# Shaping an antibody interface against Srp19

The starting design is an antibody Fv set against the signal recognition particle protein Srp19 from a Candidatus Bathyarchaeota archaeon. All structures and binding outcomes here come from computational prediction, and none has been measured.

Target: MRKKRRLVFWPAYFESNNTRGEGRRVPKAQAIRSVSIGELYRAAEELELNPELKPSSAYTKKPWDRTGSVIVNKAKSKTLTTTEIASRIRSNRSKR

Starting design: VH: QVQLQQSGADLVRPGASVKLSCTASGFTFTNYIIHWVKQRPEQGLEWIGRIDFGEGEAKYAPKFQDKATLTADTSSNTAYLQLSSLTSEDTAVYYCGRFNSKDSWGQGTTLTVSS VL: DIVMTQSQKLMSTSVGDRVSITCKASQILYDVIAWYQQKPGQSPKPLIYLASYRYTGVPDRFTGSGSGTDFTLTINNVQSDDLADYFCLQLAYPPPTFGAGTKLELK

Modelled complex:
């Protein structure tokens, strides 16, 4: 293990109502409407990323909205991990 | 599936220290977070702390900050709970566990502190 | 610390009944809550994670529900094998905290 081997994820990364300039990090087709911090945490937990919740933090691009963030240990690139989390959130929502 | 095997029951005198173990089988190169829990009949379940095998980092409940020390040996896939300055209040069953979608609890270790 | 309150310490029921065991958090959670079953002399057995998801092998008659501060474990068609202690655990805010438990017994 090396220092600074953690990744931070924000609900804004996955939000379909966000532009990329507003912080979206996935293609709009892969994004999710009104993503909550709880959904983000759940997806990370199910992917075995050992998430840690920071419930009162705010994303720099949206400092007025204290959604919280999820911190995980880096296992893969942030881009690949972001895609996996988005896919898991969509899968979790489609279960009825 | 990871299984957690804990060390056997122990009887110790007040003032002593004890080191309880929790060994994971079914090991892969994935990181594990191992939690430790104390259970007493009238006090219920209390979270002691957790250790991240990959990081070696431990975090503790404030109540246990000066009582417990969590360590890990990645070569043997074993987590340890050391309890110091034992008193009768430390008499309990101690569990190790993973608290995620693949939750797994050890069988528990009964510690008795008696003069 | 988050206090998890299980207001009923003991519930009496009959085989075939529907029972609901509640757990109330002292503040809003992010649904990061689990339910466990424990029988005398045994380690806790996981039932529900993330408020509503059953662990593999848990019968469909166990369901979890709720959000925010109010969470419920519901047991439909109670069986004699369901007689145990039931407790919740929150993992959203350090330190993790447990409910004091609800004992389920037959009338």
């Amino acid at each position: 293990m090396r220092k600074k081997r953690r990744l931070v994820f924000w609900p804004a990364y996955f939000e379909s109502n966000n532009t990329r300039g507003e912080g979206r990090r996935v293609p709009k087709a892969q994004a999710i409407r009104s993503v909550s911090i709880g959904e983000l945490y759940r997806a990370a937990e199910e992917l075995e990323l050992n998430p840690e919740l920071k419930p009162s933090s705010a994303y720099t691009k949206k400092p007025w909205d204290r959604t919280g963030s999820v911190i995980v240990n880096k296992a893969k690139s942030k881009t690949l991990t972001t895609t996996e989390i988005a896919s898991r959130i969509r899968s979790n929502r489609s279960k009825r | 599936q990871v299984q957690l095997q804990q060390s056997g029951a122990d009887l110790v005198r007040p003032g002593a220290s004890v080191k309880l173990s929790c060994t994971a089988s079914g090991f892969t190169f994935t990181n594990y977070i191992i939690h430790w829990v104390k259970q007493r009949p009238e006090q219920g379940l209390e979270w002691i702390g957790r250790i991240d095998f990959g990081e070696g980092e431990a975090k503790y409940a404030p109540k246990f900050q000066d009582k417990a020390t969590l360590t890990a040996d990645t070569s043997s896939n074993t987590a340890y709970l050391q309890l110091s300055s034992l008193t009768s209040e430390d008499t309990a069953v101690y569990y190790c566990g993973r608290f995620n979608s693949k939750d797994s609890w050890g069988q528990g270790t009964t510690l008795t502190v008696s003069s | 610390d988050i206090v998890m309150t299980q207001s009923q310490k003991l519930m009496s029921t009959s085989v075939g009944d529907r029972v609901s065991i509640t757990c109330k958090a002292s503040q809003i959670l992010y649904d990061v809550i689990a339910w466990y079953q424990q029988k005398p002399g045994q380690s806790p057995k996981p039932l529900i994670y993330l408020a509503s998801y059953r662990y593999t092998g848990v019968p469909d008659r166990f369901t979890g529900s709720g959000s925010g501060t109010d969470f419920t474990l519901t047991i439909n068609n109670v069986q004699s094998d369901d007689l145990a202690d039931y407790f919740c655990l929150q993992l959203a805010y350090p330190p993790p905290t447990f409910g004091a438990g609800t004992k389920l017994e037959l009338k």

Numbering is sequential along each chain. Antibody residues are labelled heavy or light, and all others belong to the target.

The light chain covers a target helix, with light Val32 on Tyr41, light Leu50 on Tyr41 and Arg42, and light Tyr53 stacked against Arg42 and hydrogen-bonded to it. Light Tyr30 rests on Ile37 and, alongside light Tyr93, on Pro55.

The heavy chain meets a more polar surface. Heavy Asn100 and heavy Ser101 contact Glu45, heavy Lys102 forms a salt bridge with Glu48, and heavy Lys59 forms one with Glu52. Heavy Ile33 lies against Asn50, and heavy Asp52 hydrogen-bonds to Asn73.

Each variant is built on and compared with the parent sequence, the best design up to that point.

## The heavy chain loops and the target's glutamates

The first variant changes heavy Glu55 to Pro and heavy Ser101 to Met, and predicted affinity stays about level. In CDR-H2, the proline grazes Lys4 where the glutamate grazed Arg6 and Asn73. In CDR-H3, a backbone hydrogen bond to Glu45 gives way to methionine packing on Glu46. Heavy Lys102 loses its salt bridge, while light Tyr30 gains a hydrogen bond to the Ser56 backbone, so gains and losses may cancel.

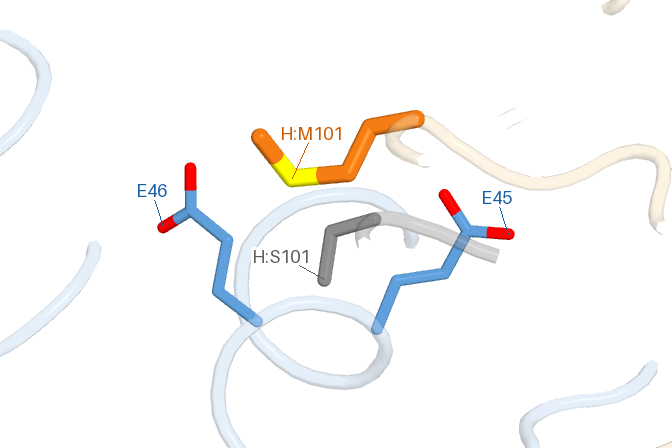
Heavy Ser101 to Met beside Glu45 and Glu46, with the old side chain gray, the new one orange and target residues blue. Only one of the repeated predictions is pictured each time, with dashes for its possible hydrogen bonds; only those that persist from model to model count as bonds in the text.

With heavy Asn31 to His and heavy Lys102 to Asn, computed binding goes down. Heavy Asn31 in CDR-H1 only brushed Asn50 and Asn73, whereas the lysine paired with Glu48, which a shorter, neutral asparagine cannot do in the same way. The variant has no reliable modelled position on the target, so its new contacts are unknown.

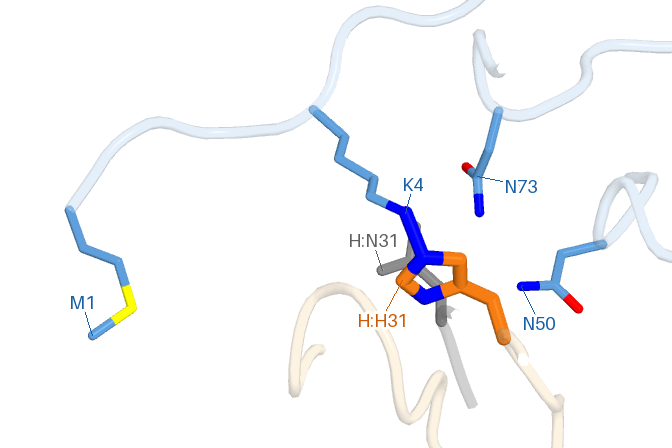
Heavy Asn31 to His, with the target's Lys4, Asn50 and Asn73.

Combining heavy Gly54 to Ala, heavy Asn100 to Asp and heavy Lys102 to Asn gives a poorer predicted binder. The glycine had no lasting contact, and the other mutations make CDR-H3 more negative where it faces Glu45 and Glu48. Repulsion is plausible, but the placement is too uncertain to show it.

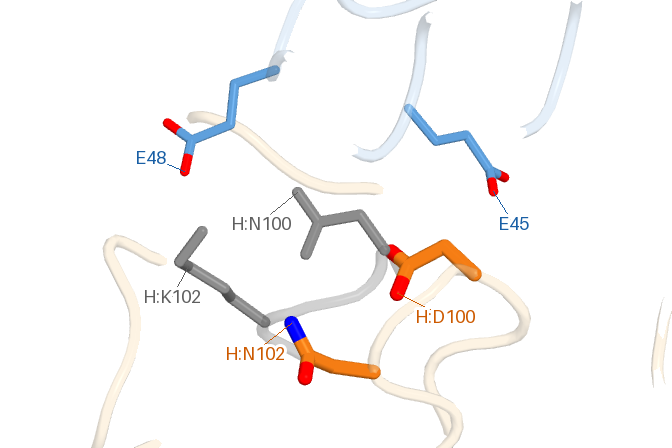
Heavy Asn100 to Asp and heavy Lys102 to Asn, near Glu45 and Glu48.

Heavy Asn100 to Thr, heavy Ser101 to Lys and heavy Lys102 to Asn are together predicted to weaken binding. They alter the residues that met Glu45 and shift the positive charge one place along, again leaving no dependable pose. Losing heavy Lys102 is the common thread in these setbacks, though it is never tested alone, and the first variant tolerated losing its salt bridge with the lysine still present.

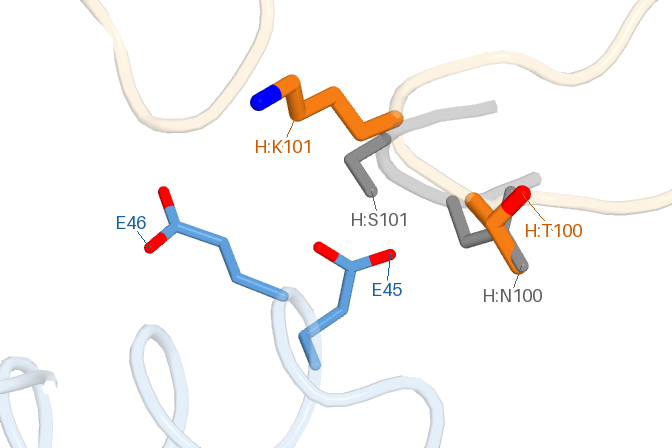
Heavy Ser101 to Lys and heavy Asn100 to Thr near Glu45 and Glu46, with the variant overlaid on the parent sequence's pose.

When heavy Glu55 to Ile is paired with heavy Asn100 to Ser, predicted affinity rises. The isoleucine packs against Lys4, whose long hydrocarbon stem can suit a nonpolar partner, where the glutamate made only glancing contacts. The serine keeps the packing on Glu45 and adds a hydrogen bond to it. Either could be responsible, and both enter the parent sequence.

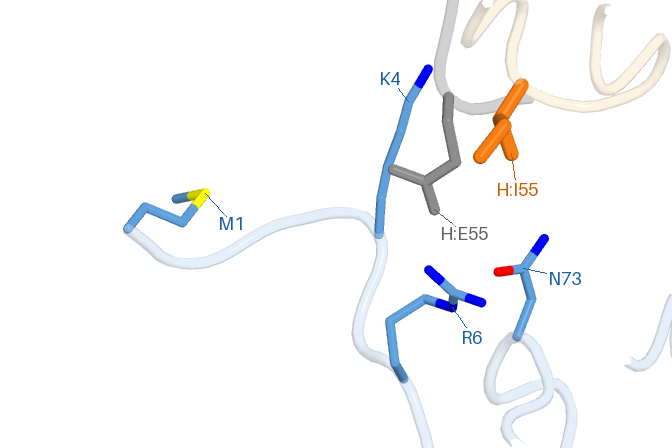
Heavy Glu55 to Ile, with the target's Lys4, Arg6 and Asn73.

## The helical face and its neighbours

Heavy Tyr32 to Phe with light Leu50 to Val leaves computed binding essentially unchanged. Heavy position 32 gives up a faint contact with Asn50. In CDR-L2, the shorter valine keeps Arg42 but trades Tyr41 for Gly38. Light Tyr49 gains packing on Arg42 as light Tyr30 loses it on Leu53, suggesting that this patch can rearrange at little cost.

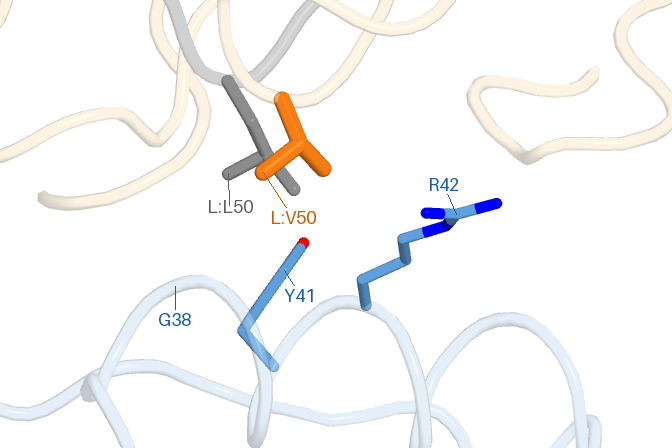
Light Leu50 to Val, beside Gly38, Tyr41 and Arg42.

A variant carrying heavy Arg50 to Val and light Tyr49 to Phe is a far poorer predicted binder. The arginine in CDR-H2 formed a salt bridge with Glu52 on a target strand, while the framework tyrosine only skimmed Arg42 and Glu46. Removing the arginine is the larger chemical change and the likelier cause, but with no trustworthy pose that remains an inference.

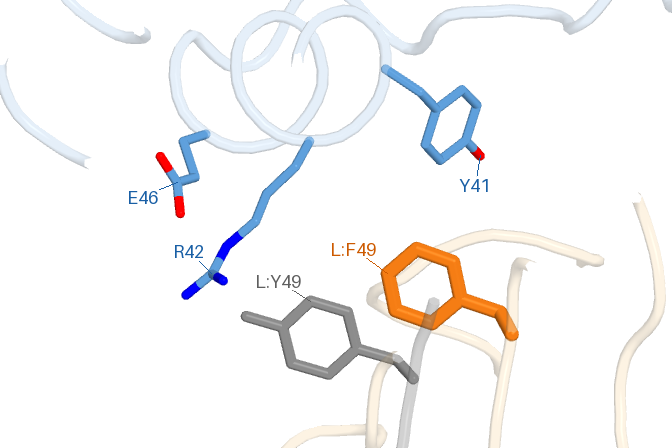
Light Tyr49 to Phe, near Tyr41, Arg42 and Glu46.

Next come heavy Gly56 to Asp, heavy Ser100 to Asp and heavy Ser101 to His, and predicted affinity increases. Heavy position 56 stays clear of the target. Heavy Asp100 packs on Glu45 without the serine's hydrogen bond, and heavy His101 swaps a backbone hydrogen bond for packing across Glu45 and Glu46. Heavy Asp52 also gains a hydrogen bond to Asn50.

Broader packing may outweigh the awkward pairing of two acids. Heavy Asp100 also appeared in an earlier, poorer variant, so its effect cannot be judged apart from its neighbours. All three mutations carry forward.

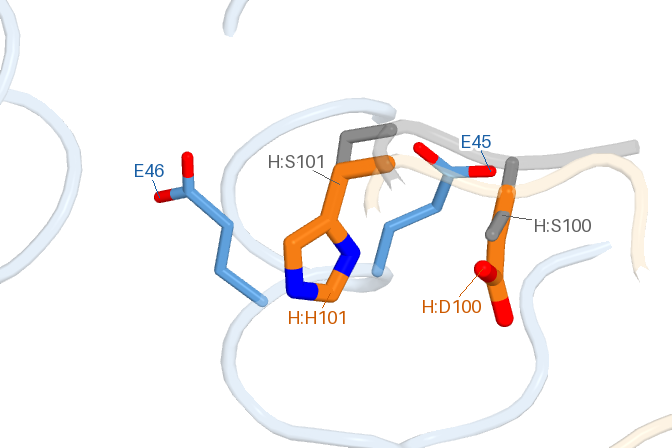
Heavy Ser101 to His and heavy Ser100 to Asp, beside Glu45 and Glu46.

Computed binding goes down with heavy Phe53 to Leu and light Tyr30 to Phe. Heavy position 53 has no steady contact in either form. In CDR-L1, the phenylalanine keeps Ile37 and Pro55 and adds Thr67, but light Tyr93 loses a hydrogen bond to Ser56. These contacts do not clearly explain the decline, which could involve loop shape or the missing hydroxyl.

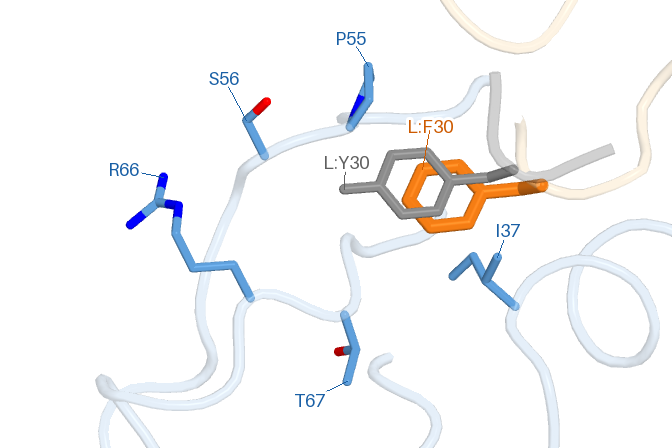
Light Tyr30 to Phe, with Ile37, Pro55, Ser56 and Thr67.

Light Leu91 to Lys and light Pro94 to Tyr, both in CDR-L3, are predicted to strengthen binding. Neither old residue engaged the target, and the tyrosine does not either. The lysine, however, forms a salt bridge with Glu45, supplying a positive partner for an acid that also lies against heavy Asp100. Heavy Lys59 no longer sits close to the like-charged Arg6, although light Tyr93 loses its hydrogen bond to Ser56. The salt bridge is a plausible source of the gain, and both mutations join the parent sequence.

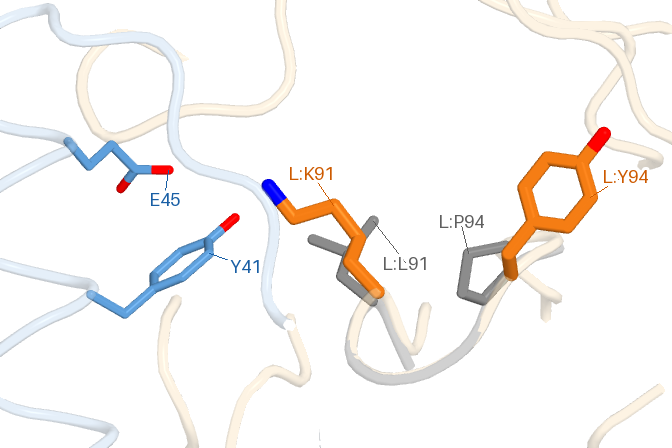
Light Leu91 to Lys and light Pro94 to Tyr, with the target's Tyr41 and Glu45.

## Arg42 and the loop around Asn50

Predicted affinity falls with heavy Gly54 to Leu and light Tyr53 to Gln. The glutamine still hydrogen-bonds to Arg42 and packs against it, but offers no aromatic face for the arginine's flat, charged group. The leucine loses the glycine's slight contacts with Lys4 and Asn73, and neighbouring heavy Ile55 comes off Asn73. The missing ring or a disturbed CDR-H2 could account for the drop.

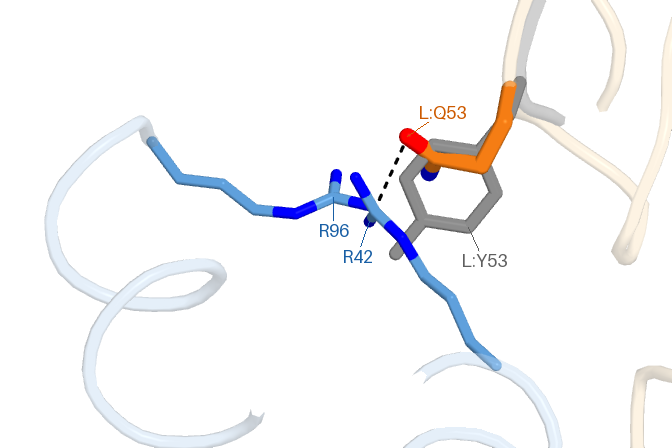
Light Tyr53 to Gln, near Arg42 and Arg96.

Changing heavy Ile33 to Leu and light Tyr53 to Leu makes a poorer predicted binder. Light Leu53 packs on Arg42 but cannot hydrogen-bond with its side chain. Heavy Leu33 packs on Glu52 instead of Asn50, and other contacts go too: heavy Asp52 with Asn50, heavy Ile55 with Asn73, and heavy Asp100 with Glu45. Such scattered losses suggest that the heavy chain sits less snugly.

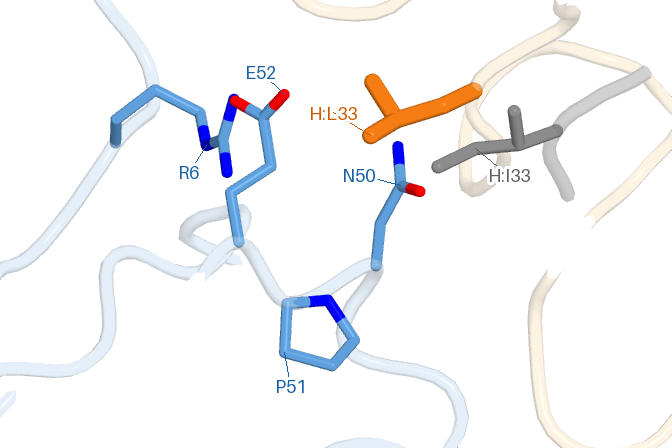
Heavy Ile33 to Leu, with Arg6, Asn50, Pro51 and Glu52.

After heavy Thr28 to Pro and heavy Tyr32 to Phe, predicted affinity holds about steady. The proline just reaches Glu48, which the threonine did not, and the phenylalanine brushes Asn50 as the tyrosine did. Neither makes a substantial contact from this edge of CDR-H1.

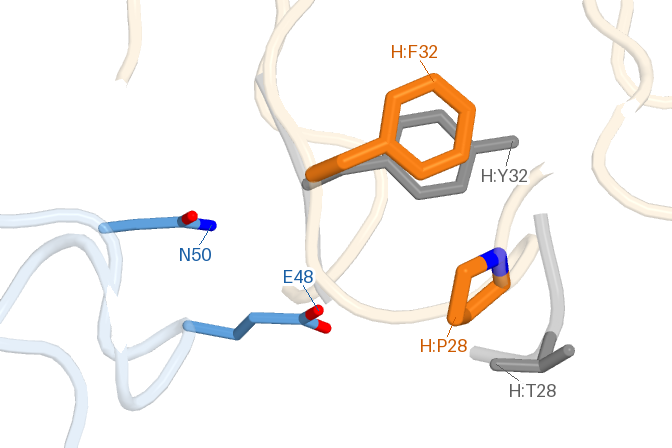
Heavy Tyr32 to Phe and heavy Thr28 to Pro, near Glu48 and Asn50.

With heavy Asn31 to Ile, heavy Arg50 to Asn and heavy Arg98 to Tyr, predicted affinity decreases sharply. Heavy Ile31 gains a backbone hydrogen bond to the target's Asn50, and heavy Tyr98 grazes the same residue. Heavy position 50, though, leaves the target altogether, losing both its Glu52 salt bridge and its unfavorable closeness to Arg6. Heavy Lys59 now sits near Arg6, heavy Asp52 loses Asn50, and heavy Ile55 loses Asn73. Removing two positive charges may be costly against this glutamate-rich patch, and the arginines may also support the loops.

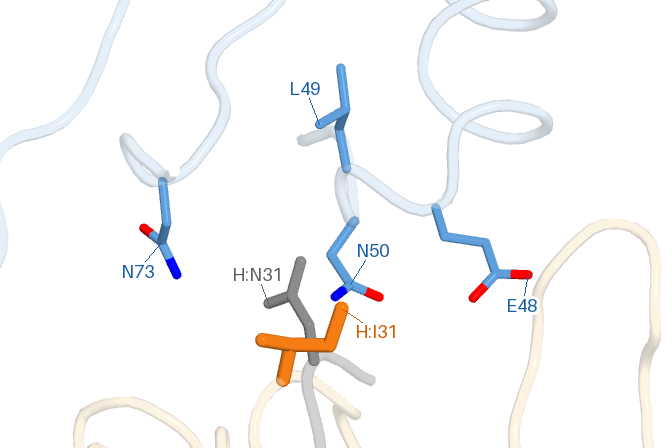
Heavy Asn31 to Ile, beside the target's Glu48, Leu49, Asn50 and Asn73.

Heavy Tyr32 to Phe with light Ile33 to Leu makes no real difference to computed binding. The ring still only grazes Asn50, and light position 33 stays off the target. Phenylalanine at heavy position 32 has been neutral with each set of companions, so the tyrosine's hydroxyl probably contributes little.

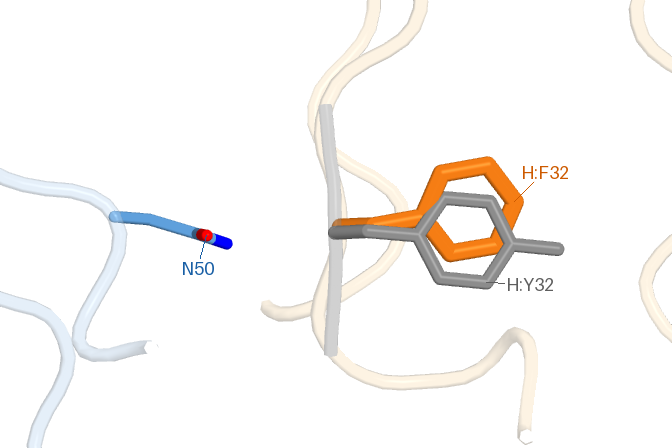
Heavy Tyr32 to Phe, next to the target's Asn50.

The combination of heavy Asn31 to Asp, heavy Ile33 to Leu and heavy Arg50 to Lys is predicted to weaken binding. Much is preserved: the aspartate skims Glu48 and Asn50, the leucine packs on Asn50, and the lysine bridges to Glu52 without crowding Arg6. Light Tyr30 gains a hydrogen bond to the Ser56 backbone, but light Tyr53 loses its bond to Arg42. That loss, the new acid near Glu48 or the altered side-chain shapes could each contribute.

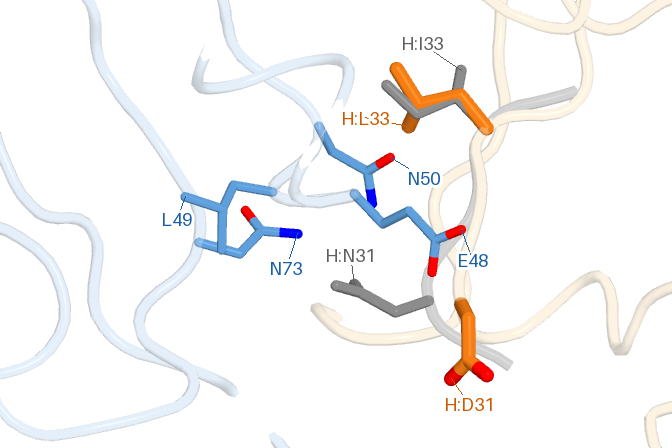
Heavy Asn31 to Asp and heavy Ile33 to Leu, with Glu48, Leu49, Asn50 and Asn73.

Pairing heavy Tyr32 to Lys with light Asp31 to Gly yields a better predicted binder. Where the tyrosine only brushed Asn50, the lysine forms a salt bridge with Glu48, a charge pairing that phenylalanine could not offer. Light position 31 makes no steady contact before or after, so the lysine is the likelier contributor. The gain comes even though heavy Arg50 loses its Glu52 salt bridge, so that bridge alone may not explain the declines seen when this arginine is replaced. Both mutations are kept.

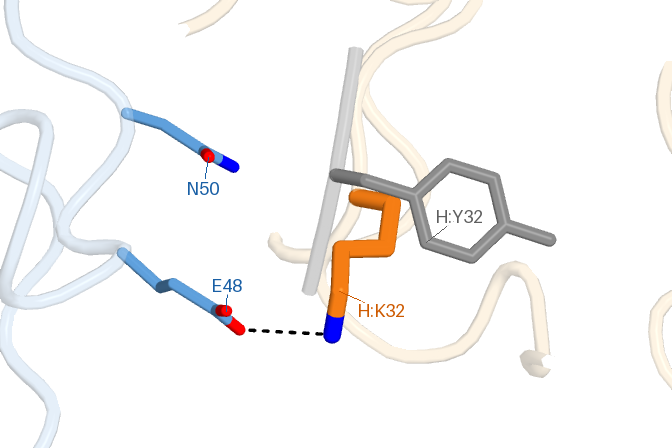
Heavy Tyr32 to Lys, near Glu48 and Asn50.

## The whole interface

This variant is the best of the series, with a confidently modelled interface and a predicted affinity far above the starting design's. It carries heavy Lys32, Ile55, Asp56, Asp100 and His101, together with light Gly31, Lys91 and Tyr94.

Final design: VH: QVQLQQSGADLVRPGASVKLSCTASGFTFTNKIIHWVKQRPEQGLEWIGRIDFGIDEAKYAPKFQDKATLTADTSSNTAYLQLSSLTSEDTAVYYCGRFDHKDSWGQGTTLTVSS VL: DIVMTQSQKLMSTSVGDRVSITCKASQILYGVIAWYQQKPGQSPKPLIYLASYRYTGVPDRFTGSGSGTDFTLTINNVQSDDLADYFCLQKAYYPPTFGAGTKLELK

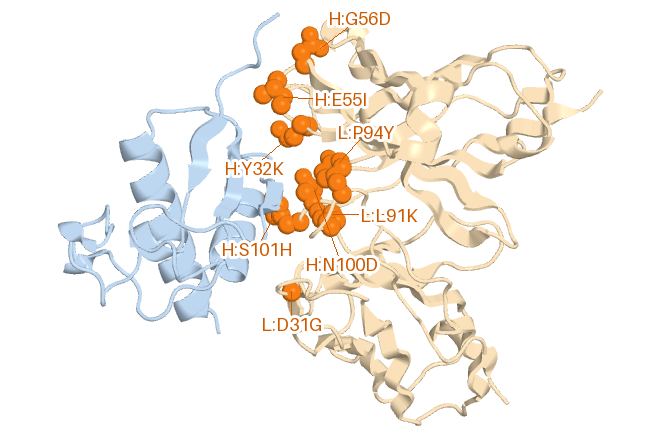
The final complex, with the target pale blue, the antibody pale orange and side chains that differ from the start as orange spheres.

The predictions favor positive side chains facing the target's glutamates: heavy Lys32 and heavy Lys102 at Glu48, light Lys91 at Glu45, and heavy Lys59 at Glu52. Close packing accompanies these charges, with heavy Asp100 on Glu45, heavy His101 on Glu46, heavy Ile33 on Asn50, and nonpolar heavy Ile55 on Lys4 and Asn73. Heavy Asp52 supplies hydrogen bonds to Asn50 and Asn73, and heavy Asn31 makes a backbone hydrogen bond to Asn50.

On the light chain, they favor tyrosines at position 30 against Ile37, Leu53 and Pro55, at 93 against Pro55, and at 53, where a ring and a hydroxyl both suit Arg42. Aliphatic side chains at light positions 32 and 50 cover Tyr41.

The changes to avoid are replacing heavy Lys102, heavy Ile33, light Tyr53 and especially heavy Arg50, and putting a larger residue at heavy Gly54. Every variant with one of these changes is a poorer predicted binder, although each also carries other mutations that may share the blame.